The target is 17384_t:CDS:1 from Funneliformis, or possibly one domain of it.

Target sequence: MSIFDLKDDNLIKEFMQGEGRTLRKPYVELSHRIPKFSSKQICHRWNINLTLAVITNGPFTQEEKDFIYQWVNKNTKASDKIKWSHCQTAMEKKFNKFRAINRIQGMLAHSS

Starting binder sequence: SVLNEIRDFLQYLRHKVEEGMPITPNYLAVAAEYFRRSERVRRNPDLHRAVEDARRSAAAIAASPSPSSEQKDALSRALDRLERALRAEENN

Here is the predicted structure of the unmutated complex.
Amino acid sequence: MSIFDLKDDNLIKEFMQGEGRTLRKPYVELSHRIPKFSSKQICHRWNINLTLAVITNGPFTQEEKDFIYQWVNKNTKASDKIKWSHCQTAMEKKFNKFRAINRIQGMLAHSS
Amino acid sequence: SVLNEIRDFLQYLRHKVEEGMPITPNYLAVAAEYFRRSERVRRNPDLHRAVEDARRSAAAIAASPSPSSEQKDALSRALDRLERALRAEENN
């Protein structure tokens, strides 16, 4: 089962913001370049996971970043998987904003 | 720029209609609001109308469990008009 990592996301972003912007079928072309993902998965990743949250609510604020760190620290024991859907729900209640799970995951992975 | 996000919207809807895949209703609502707030779209009536026509056609498909070929054709025509309006604005 293939999961999009940071390198995959960066390849998708670079392609879609550059060469792919002129293509009629950019997700199909990308699926040939990253064959572990289908065009359906790439379309969903780009439009729903990577760009929807940006156009909805903008970059994460410092308050949102701090909340994610505190939430993960309080609610995730060592060796446990982070329950990202629960984090997303808590974020939505606190800030009255929708943030896609993959955006929340990406924020934590990139922040020190 | 907002034109890049309109291009994304165009490519997304083309993919969905050509592949017979469901359109995400929340994406339509969020994208439409984002475009509506853009000064560049507000200043260009042809682009504004083309975006709204595409949104409306896509919403009809998203609401249908079995969209008709007529609905798919209407969206495809709206997307062709949107591409022309988008290219005109990109060259302006």

Every structure and binding effect described here is a computed prediction, and none has been measured.

Tell me whether p.Tyr34Met affects how the binder binds the target. Prediction: It seems to, and binding weakens greatly. In the binder's second helix, Tyr34 rests against target Ile55; with methionine, no reliable complex is modelled. A flexible chain may substitute poorly for the ring, although this contact hardly explains so large a loss. The parent sequence stays.

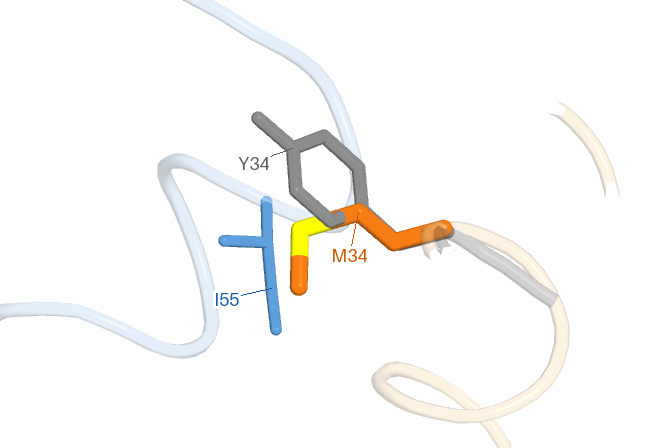
The p.Tyr34Met replacement on the parent's pose near target Ile55, with the old side chain gray, the new one orange and target residues blue. Only one of the repeated predictions is pictured each time, with dashes for its possible hydrogen bonds; the text counts only contacts that most of the models share.

Is the variant with p.Arg14Asn and p.His15Phe predicted to strengthen or weaken binding? Prediction: It should strengthen it. In the binder's first helix, Arg14 lies near the similarly charged target Arg24, which neutral Asn14 only grazes. Phe15 keeps histidine's contacts with target Tyr27, Ser39 and Cys43 and adds Lys40. Less repulsion, better nonpolar packing or both could be responsible. This variant becomes the parent sequence.

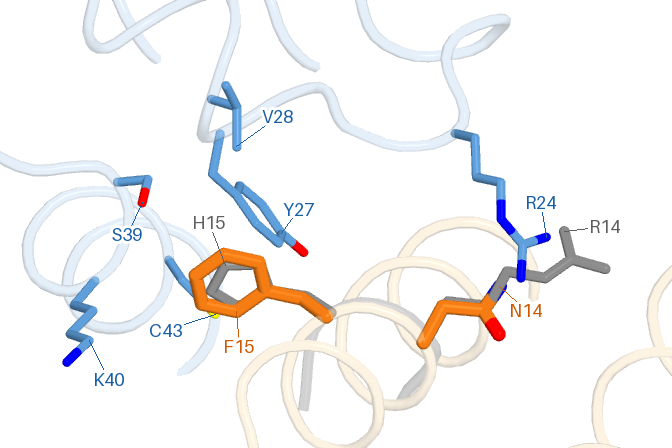
The p.Arg14Asn and p.His15Phe replacements with target Arg24, Tyr27, Ser39, Lys40 and Cys43.

Say whether p.Tyr12Lys with p.Phe15Gln hurts or helps binding. Prediction: It hurts badly. Binder Tyr12 lies against target Cys43 and Asn47, one helical turn from binder Phe15. With both rings exchanged for flexible polar chains, the model finds no dependable placement. Lost packing is a likely cause, though the pair does not separate the positions. Neither replacement is kept.

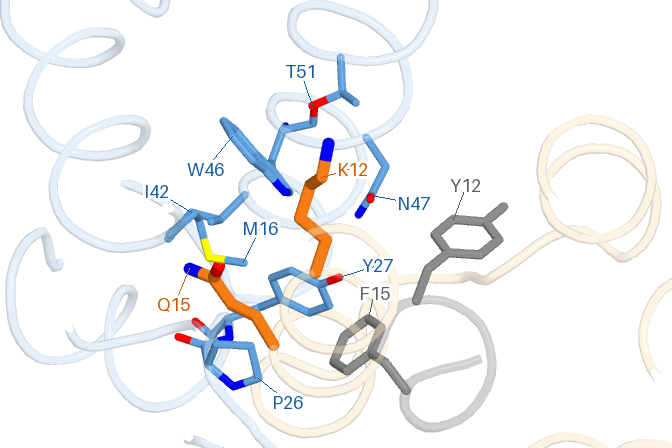
The p.Tyr12Lys and p.Phe15Gln replacements on the parent's pose, near target Tyr27, Trp46 and Asn47.

Evaluate p.Glu18Leu with p.Glu83Gln: better binder, worse binder, or equivalent? Prediction: A much worse binder, with no convincing bound arrangement. Binder Glu18 forms a salt bridge with target Arg24, which leucine cannot do. Glu83, in the binder's fifth helix, has no consistent target contact. That makes the bridge the likelier loss, without proving it. The parent sequence stands.

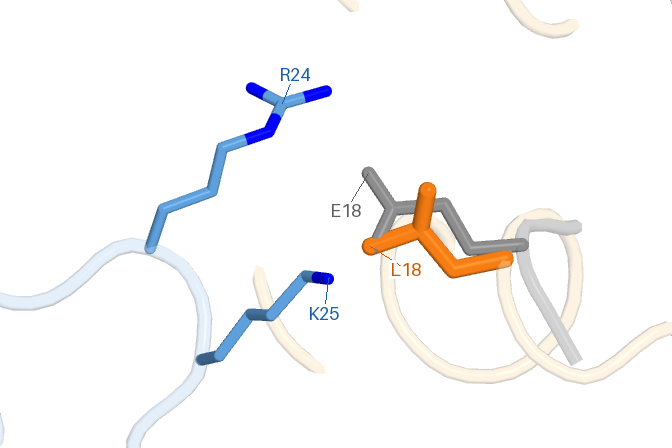
The p.Glu18Leu replacement on the parent's pose, beside target Arg24 and Lys25.

If we introduce p.Tyr12Glu, should we expect the binder to improve? Prediction: No, expect a steep decline. Besides covering target Cys43 and Asn47, binder Tyr12 hydrogen-bonds through its backbone to target Tyr27. Glutamate yields no credible complex, perhaps because a charged, nonaromatic chain cannot supply the ring's broad packing surface. Tyrosine stays.

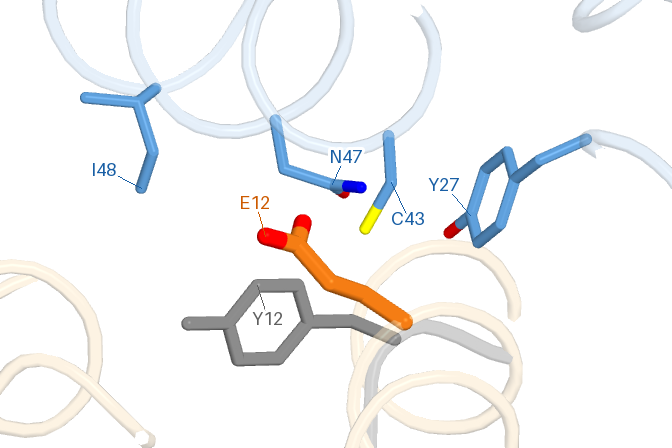
The p.Tyr12Glu replacement on the parent's pose, near target Tyr27, Cys43 and Asn47.

Tell me whether p.Ala31Tyr affects binding. Prediction: It doesn't appear to. Ala31, in the binder's second helix, scarcely reaches target Ile55, whereas tyrosine lies against both Leu52 and Ile55. Binder Tyr27 also gains a hydrogen bond to target Asn47. The added contacts bring no clear benefit, for reasons the structure leaves open, and the parent sequence is unchanged.

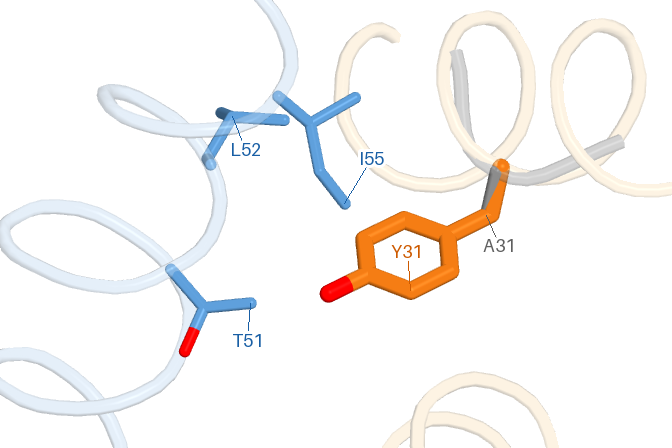
The p.Ala31Tyr replacement near target Thr51, Leu52 and Ile55, with the parent laid onto the variant's pose.

Is the p.Tyr12Ser variant predicted to strengthen or weaken binding? Prediction: It should weaken it sharply. Serine retains a hydroxyl but is too short to cover target Cys43 and Asn47 as tyrosine does, and the binder's placement becomes uncertain. Since a neutral residue fares poorly too, the missing ring is a better explanation than charge alone. The variant is dropped.

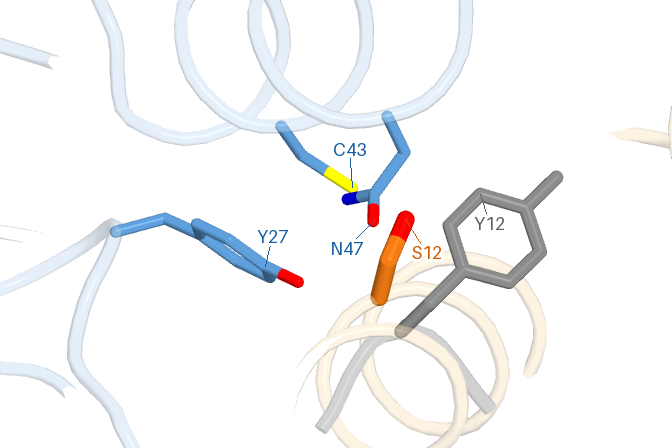
The p.Tyr12Ser replacement on the parent's pose, near target Tyr27, Cys43 and Asn47.

Say whether p.Asp8Ile with p.Val30Leu hurts or helps binding. Prediction: It hurts. Binder Asp8, in the first helix, forms a salt bridge with target Arg21 and a hydrogen bond with Trp46. Isoleucine loses these while contacting Trp46 and Thr51. Binder Leu30 retains valine's contact with target Leu52 but loses Ile55, and binder Tyr12 loses its backbone hydrogen bond. Either replacement could be responsible, and neither is kept.

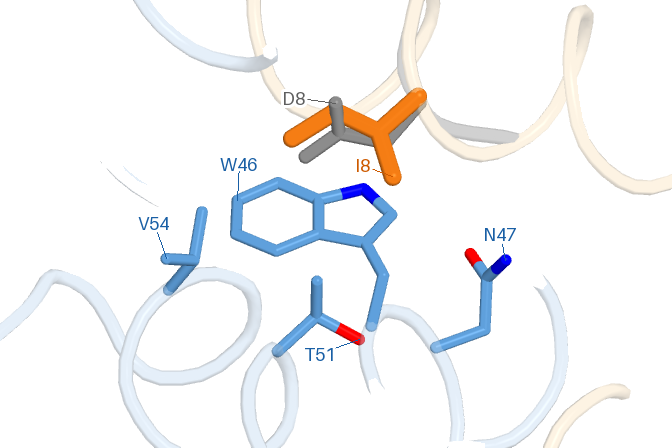
The p.Asp8Ile replacement near target Trp46, Asn47 and Thr51, with the parent laid onto the variant's pose.

Evaluate p.Phe15Gln with p.Tyr27Ala: better binder, worse binder, or equivalent? Prediction: A far worse binder. Binder Phe15 covers the patch around target Ser39 and Cys43, while the binder's own Tyr27 meets target Asn47 and Ile48. Without these rings, no trustworthy complex emerges, plausibly because both contacting helices lose packing at once. The parent sequence remains.

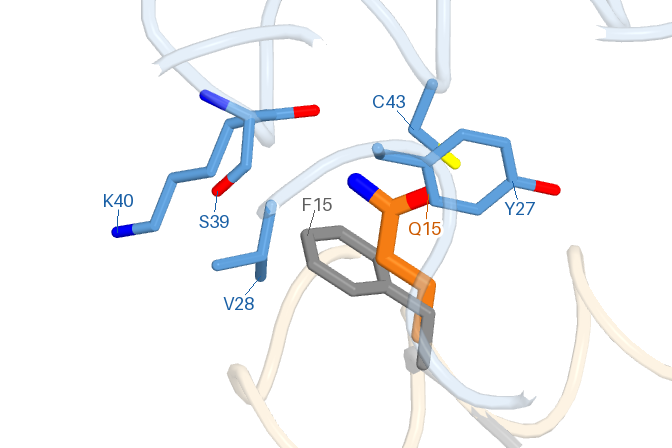
The p.Phe15Gln replacement on the parent's pose, near target Tyr27, Ser39, Lys40 and Cys43.

If we introduce p.Gln11Asp and p.Ala31Glu, should we expect improvement? Prediction: No, expect a large decline, with the bound position unresolved. Binder Gln11 hydrogen-bonds to the target loop's backbone at Gly20 and Leu23 and rests on Pro26. Aspartate is shorter and lacks the amide donor, while binder Glu31 would put charge near nonpolar target Ile55. Either could be costly, and both are discarded.

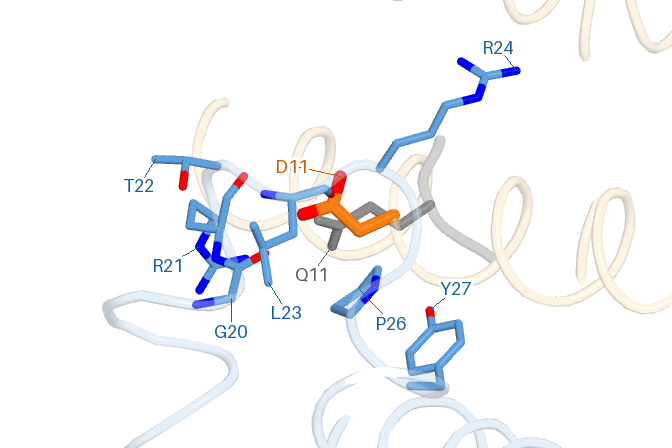
The p.Gln11Asp replacement on the parent's pose, beside target Gly20, Leu23 and Pro26.

Tell me whether p.Asp8Trp with p.Gln11Trp affects binding. Prediction: It seems to, and binding weakens greatly. Binder Trp8 contacts target Met16, Gln17 and Trp46 and hydrogen-bonds to the Met16 backbone; binder Trp11 lies against target Met16, Gly20, Arg21 and Pro26. However, the former polar links to target Trp46, Arg21 and the loop backbone disappear, as does binder Tyr12's backbone bond. Bulk apparently cannot compensate, and the parent sequence stays.

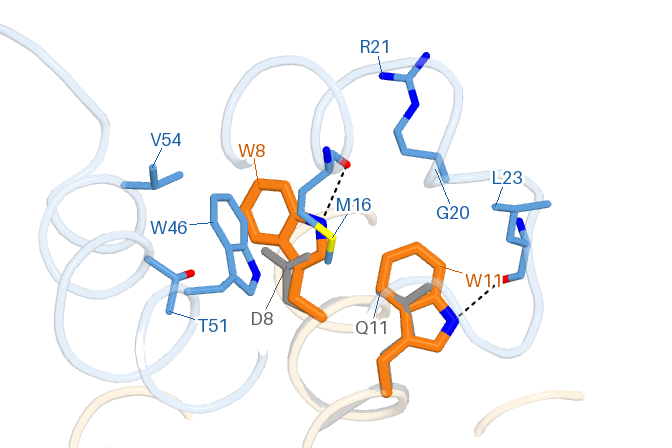
The p.Asp8Trp and p.Gln11Trp replacements near target Met16, Gly20, Arg21 and Trp46, with the parent laid onto the variant's pose.

Is the p.Glu5Met variant predicted to strengthen or weaken binding? Prediction: It should strengthen it. Early in the binder's first helix, Glu5 only brushes target Ile55, whereas methionine settles against it. Binder Tyr27 also gains contact with target Leu52. A nonpolar chain probably suits this hydrophobic patch better than a carboxylate that favors water. This variant is the new parent sequence.

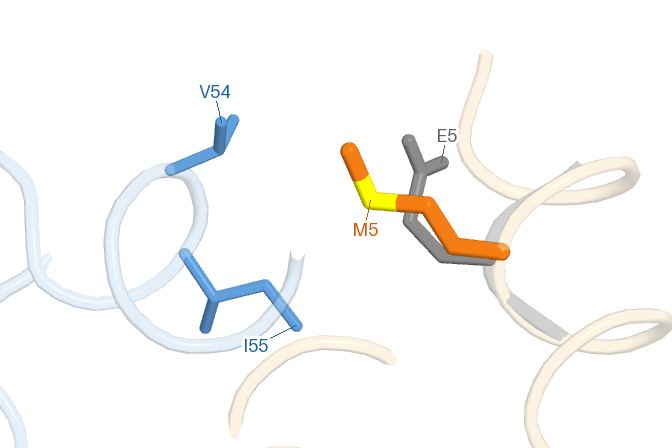
The p.Glu5Met replacement near target Val54 and Ile55, with the parent laid onto the variant's pose.

Say whether p.Asp8Asn with p.Thr24Asp hurts or helps binding. Prediction: It helps. Binder Asn8 preserves aspartate's hydrogen bond and packing with target Trp46, while Asp24, in a binder loop, largely gives up threonine's contact with target Ile48. Elsewhere, binder Glu90 gains a salt bridge to target Arg21, though binder Arg7 now sits near that same positive charge and contacts with target Ala100 and Asn102 vanish. These mixed changes do not clearly explain the gain. Both replacements enter the parent sequence.

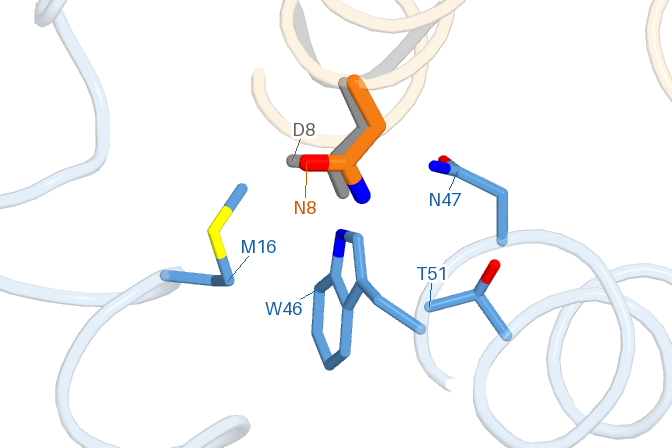
The p.Asp8Asn replacement with target Met16, Trp46, Asn47 and Thr51.

Evaluate p.Asn8Leu with p.Phe15Glu: better binder, worse binder, or equivalent? Prediction: A much worse binder, which the model cannot place reliably. Leucine cannot reproduce binder Asn8's side-chain hydrogen bonding at target Trp46, and glutamate puts charge where binder Phe15 packs against target Tyr27 and Cys43. Either loss might suffice. The parent sequence is retained.

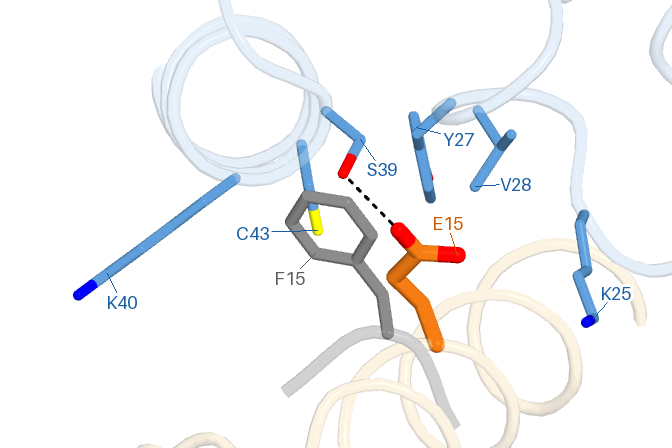
The p.Phe15Glu replacement with target Tyr27, Ser39, Lys40 and Cys43.

If we introduce p.Val30Ala and p.Glu90Ile, should we expect improvement? Prediction: No, expect a decline. Binder Ala30 still meets target Leu52 but loses valine's contact with Ile55, as leucine did. Ile90, in the binder's fifth helix, gives up the salt bridge to target Arg21 and finds no lasting contact. The costs cannot be separated, and neither replacement is carried forward.

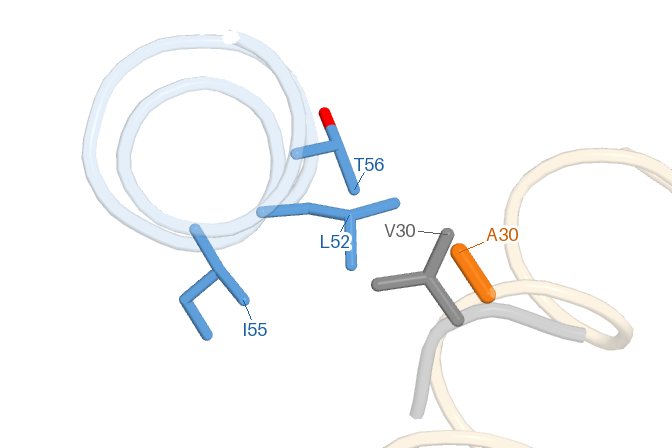
The p.Val30Ala replacement with target Leu52, Ile55 and Thr56.

Tell me whether p.Tyr27Phe with p.Tyr34Ser affects binding. Prediction: It seems to, and binding weakens. Binder Phe27 keeps target Asn47 but loses Ile48 and Leu52, while binder Ser34 and Met5 both lose Ile55. Binder Glu90's salt bridge also goes, although Asn8 gains a hydrogen bond to target Asn47. Thinner hydrophobic packing may be the cause, but it does not explain why methionine alone at position 34 produces a steeper drop. The parent sequence stands.

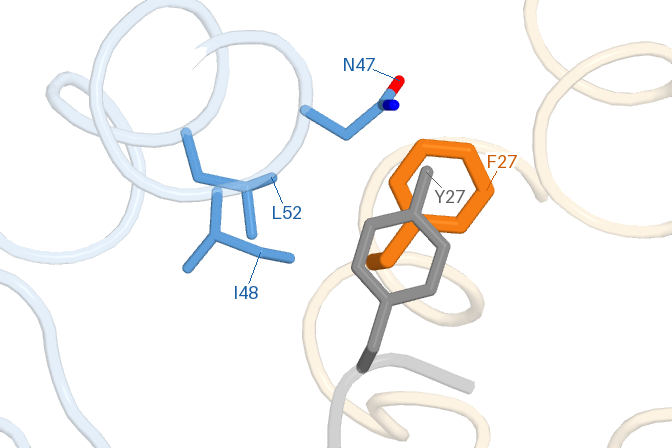
The p.Tyr27Phe replacement with target Asn47, Ile48 and Leu52.

Is the p.Tyr12Lys variant predicted to strengthen or weaken binding? Prediction: It should weaken it severely. With lysine replacing the ring over target Cys43 and Asn47, no dependable complex is found, even with binder Phe15 intact. Positive, negative and small neutral side chains all fare poorly here, suggesting that tyrosine's size and flat surface matter. Tyr12 is retained.

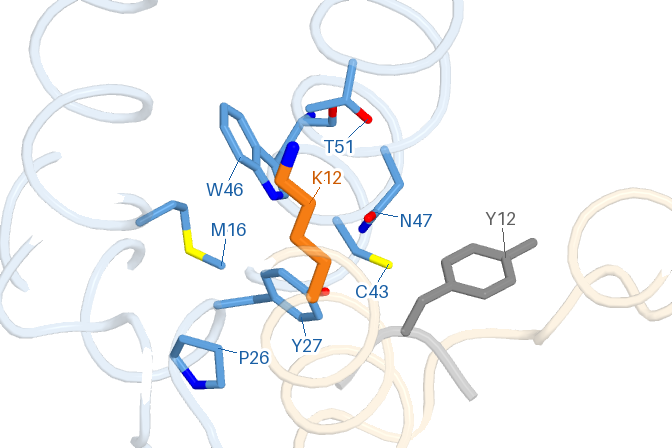
The p.Tyr12Lys replacement on the parent's pose, near target Tyr27, Cys43, Trp46 and Asn47.

Say whether p.Gln11Asn hurts or helps binding. Prediction: It hurts. Binder Gln11 hydrogen-bonds to the backbone of target Gly20, Arg21 and Leu23. Asparagine carries the same amide on a shorter chain, loses those bonds and only skims target Pro26 and Tyr27. Binder Arg7 also loses contact with the loop. Reach appears to matter along with chemistry, so glutamine stays.

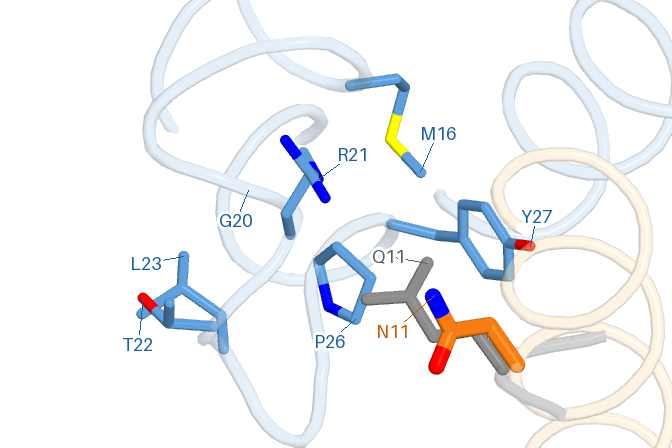
The p.Gln11Asn replacement with target Gly20, Arg21, Leu23, Pro26 and Tyr27.

The best design overall carries p.Glu5Met, p.Asp8Asn, p.Arg14Asn, p.His15Phe and p.Thr24Asp. It is predicted to bind far better than the starting binder, with a confidently modelled interface.

Final binder sequence: SVLNMIRNFLQYLNFKVEEGMPIDPNYLAVAAEYFRRSERVRRNPDLHRAVEDARRSAAAIAASPSPSSEQKDALSRALDRLERALRAEENN

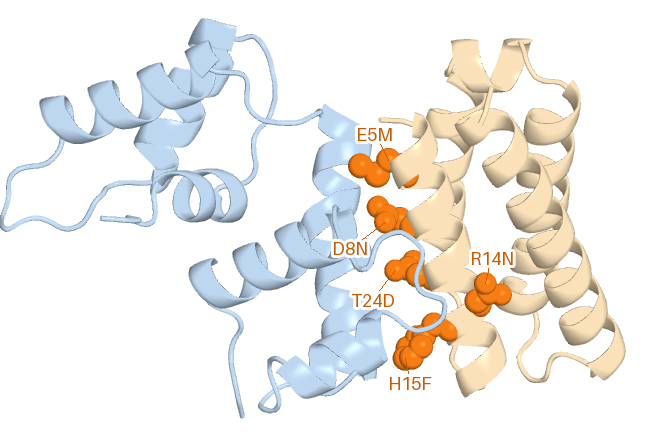
The whole final complex, with the target pale blue, the binder pale orange and side chains that differ from the start as orange spheres.

For this target, the predictions favor a first helix that combines aromatic packing with well-placed polar groups. Single replacements support binder Tyr12 over target Cys43 and Asn47, and Gln11 reaching the target loop's backbone. Evidence from paired replacements favors Phe15 in the neighboring patch, a small hydrogen-bonding residue such as Asn8 at target Trp46, and neutral Asn14 near target Arg24. It also suggests keeping binder Glu18 and Glu90 opposite target Arg24 and Arg21, respectively.

At target Ile48, Leu52 and Ile55, the predictions favor nonpolar coverage from binder Met5, Tyr27, Val30 and Tyr34, with the clearest evidence for Met5 and Tyr34. They disfavor exchanging the rings at binder positions 12 and 15 for charged or nonaromatic polar chains, shortening Gln11, or trading the hydrogen bonds at positions 8 and 11 for bulk. Extra contact alone, as with tyrosine at binder position 31, need not improve predicted binding.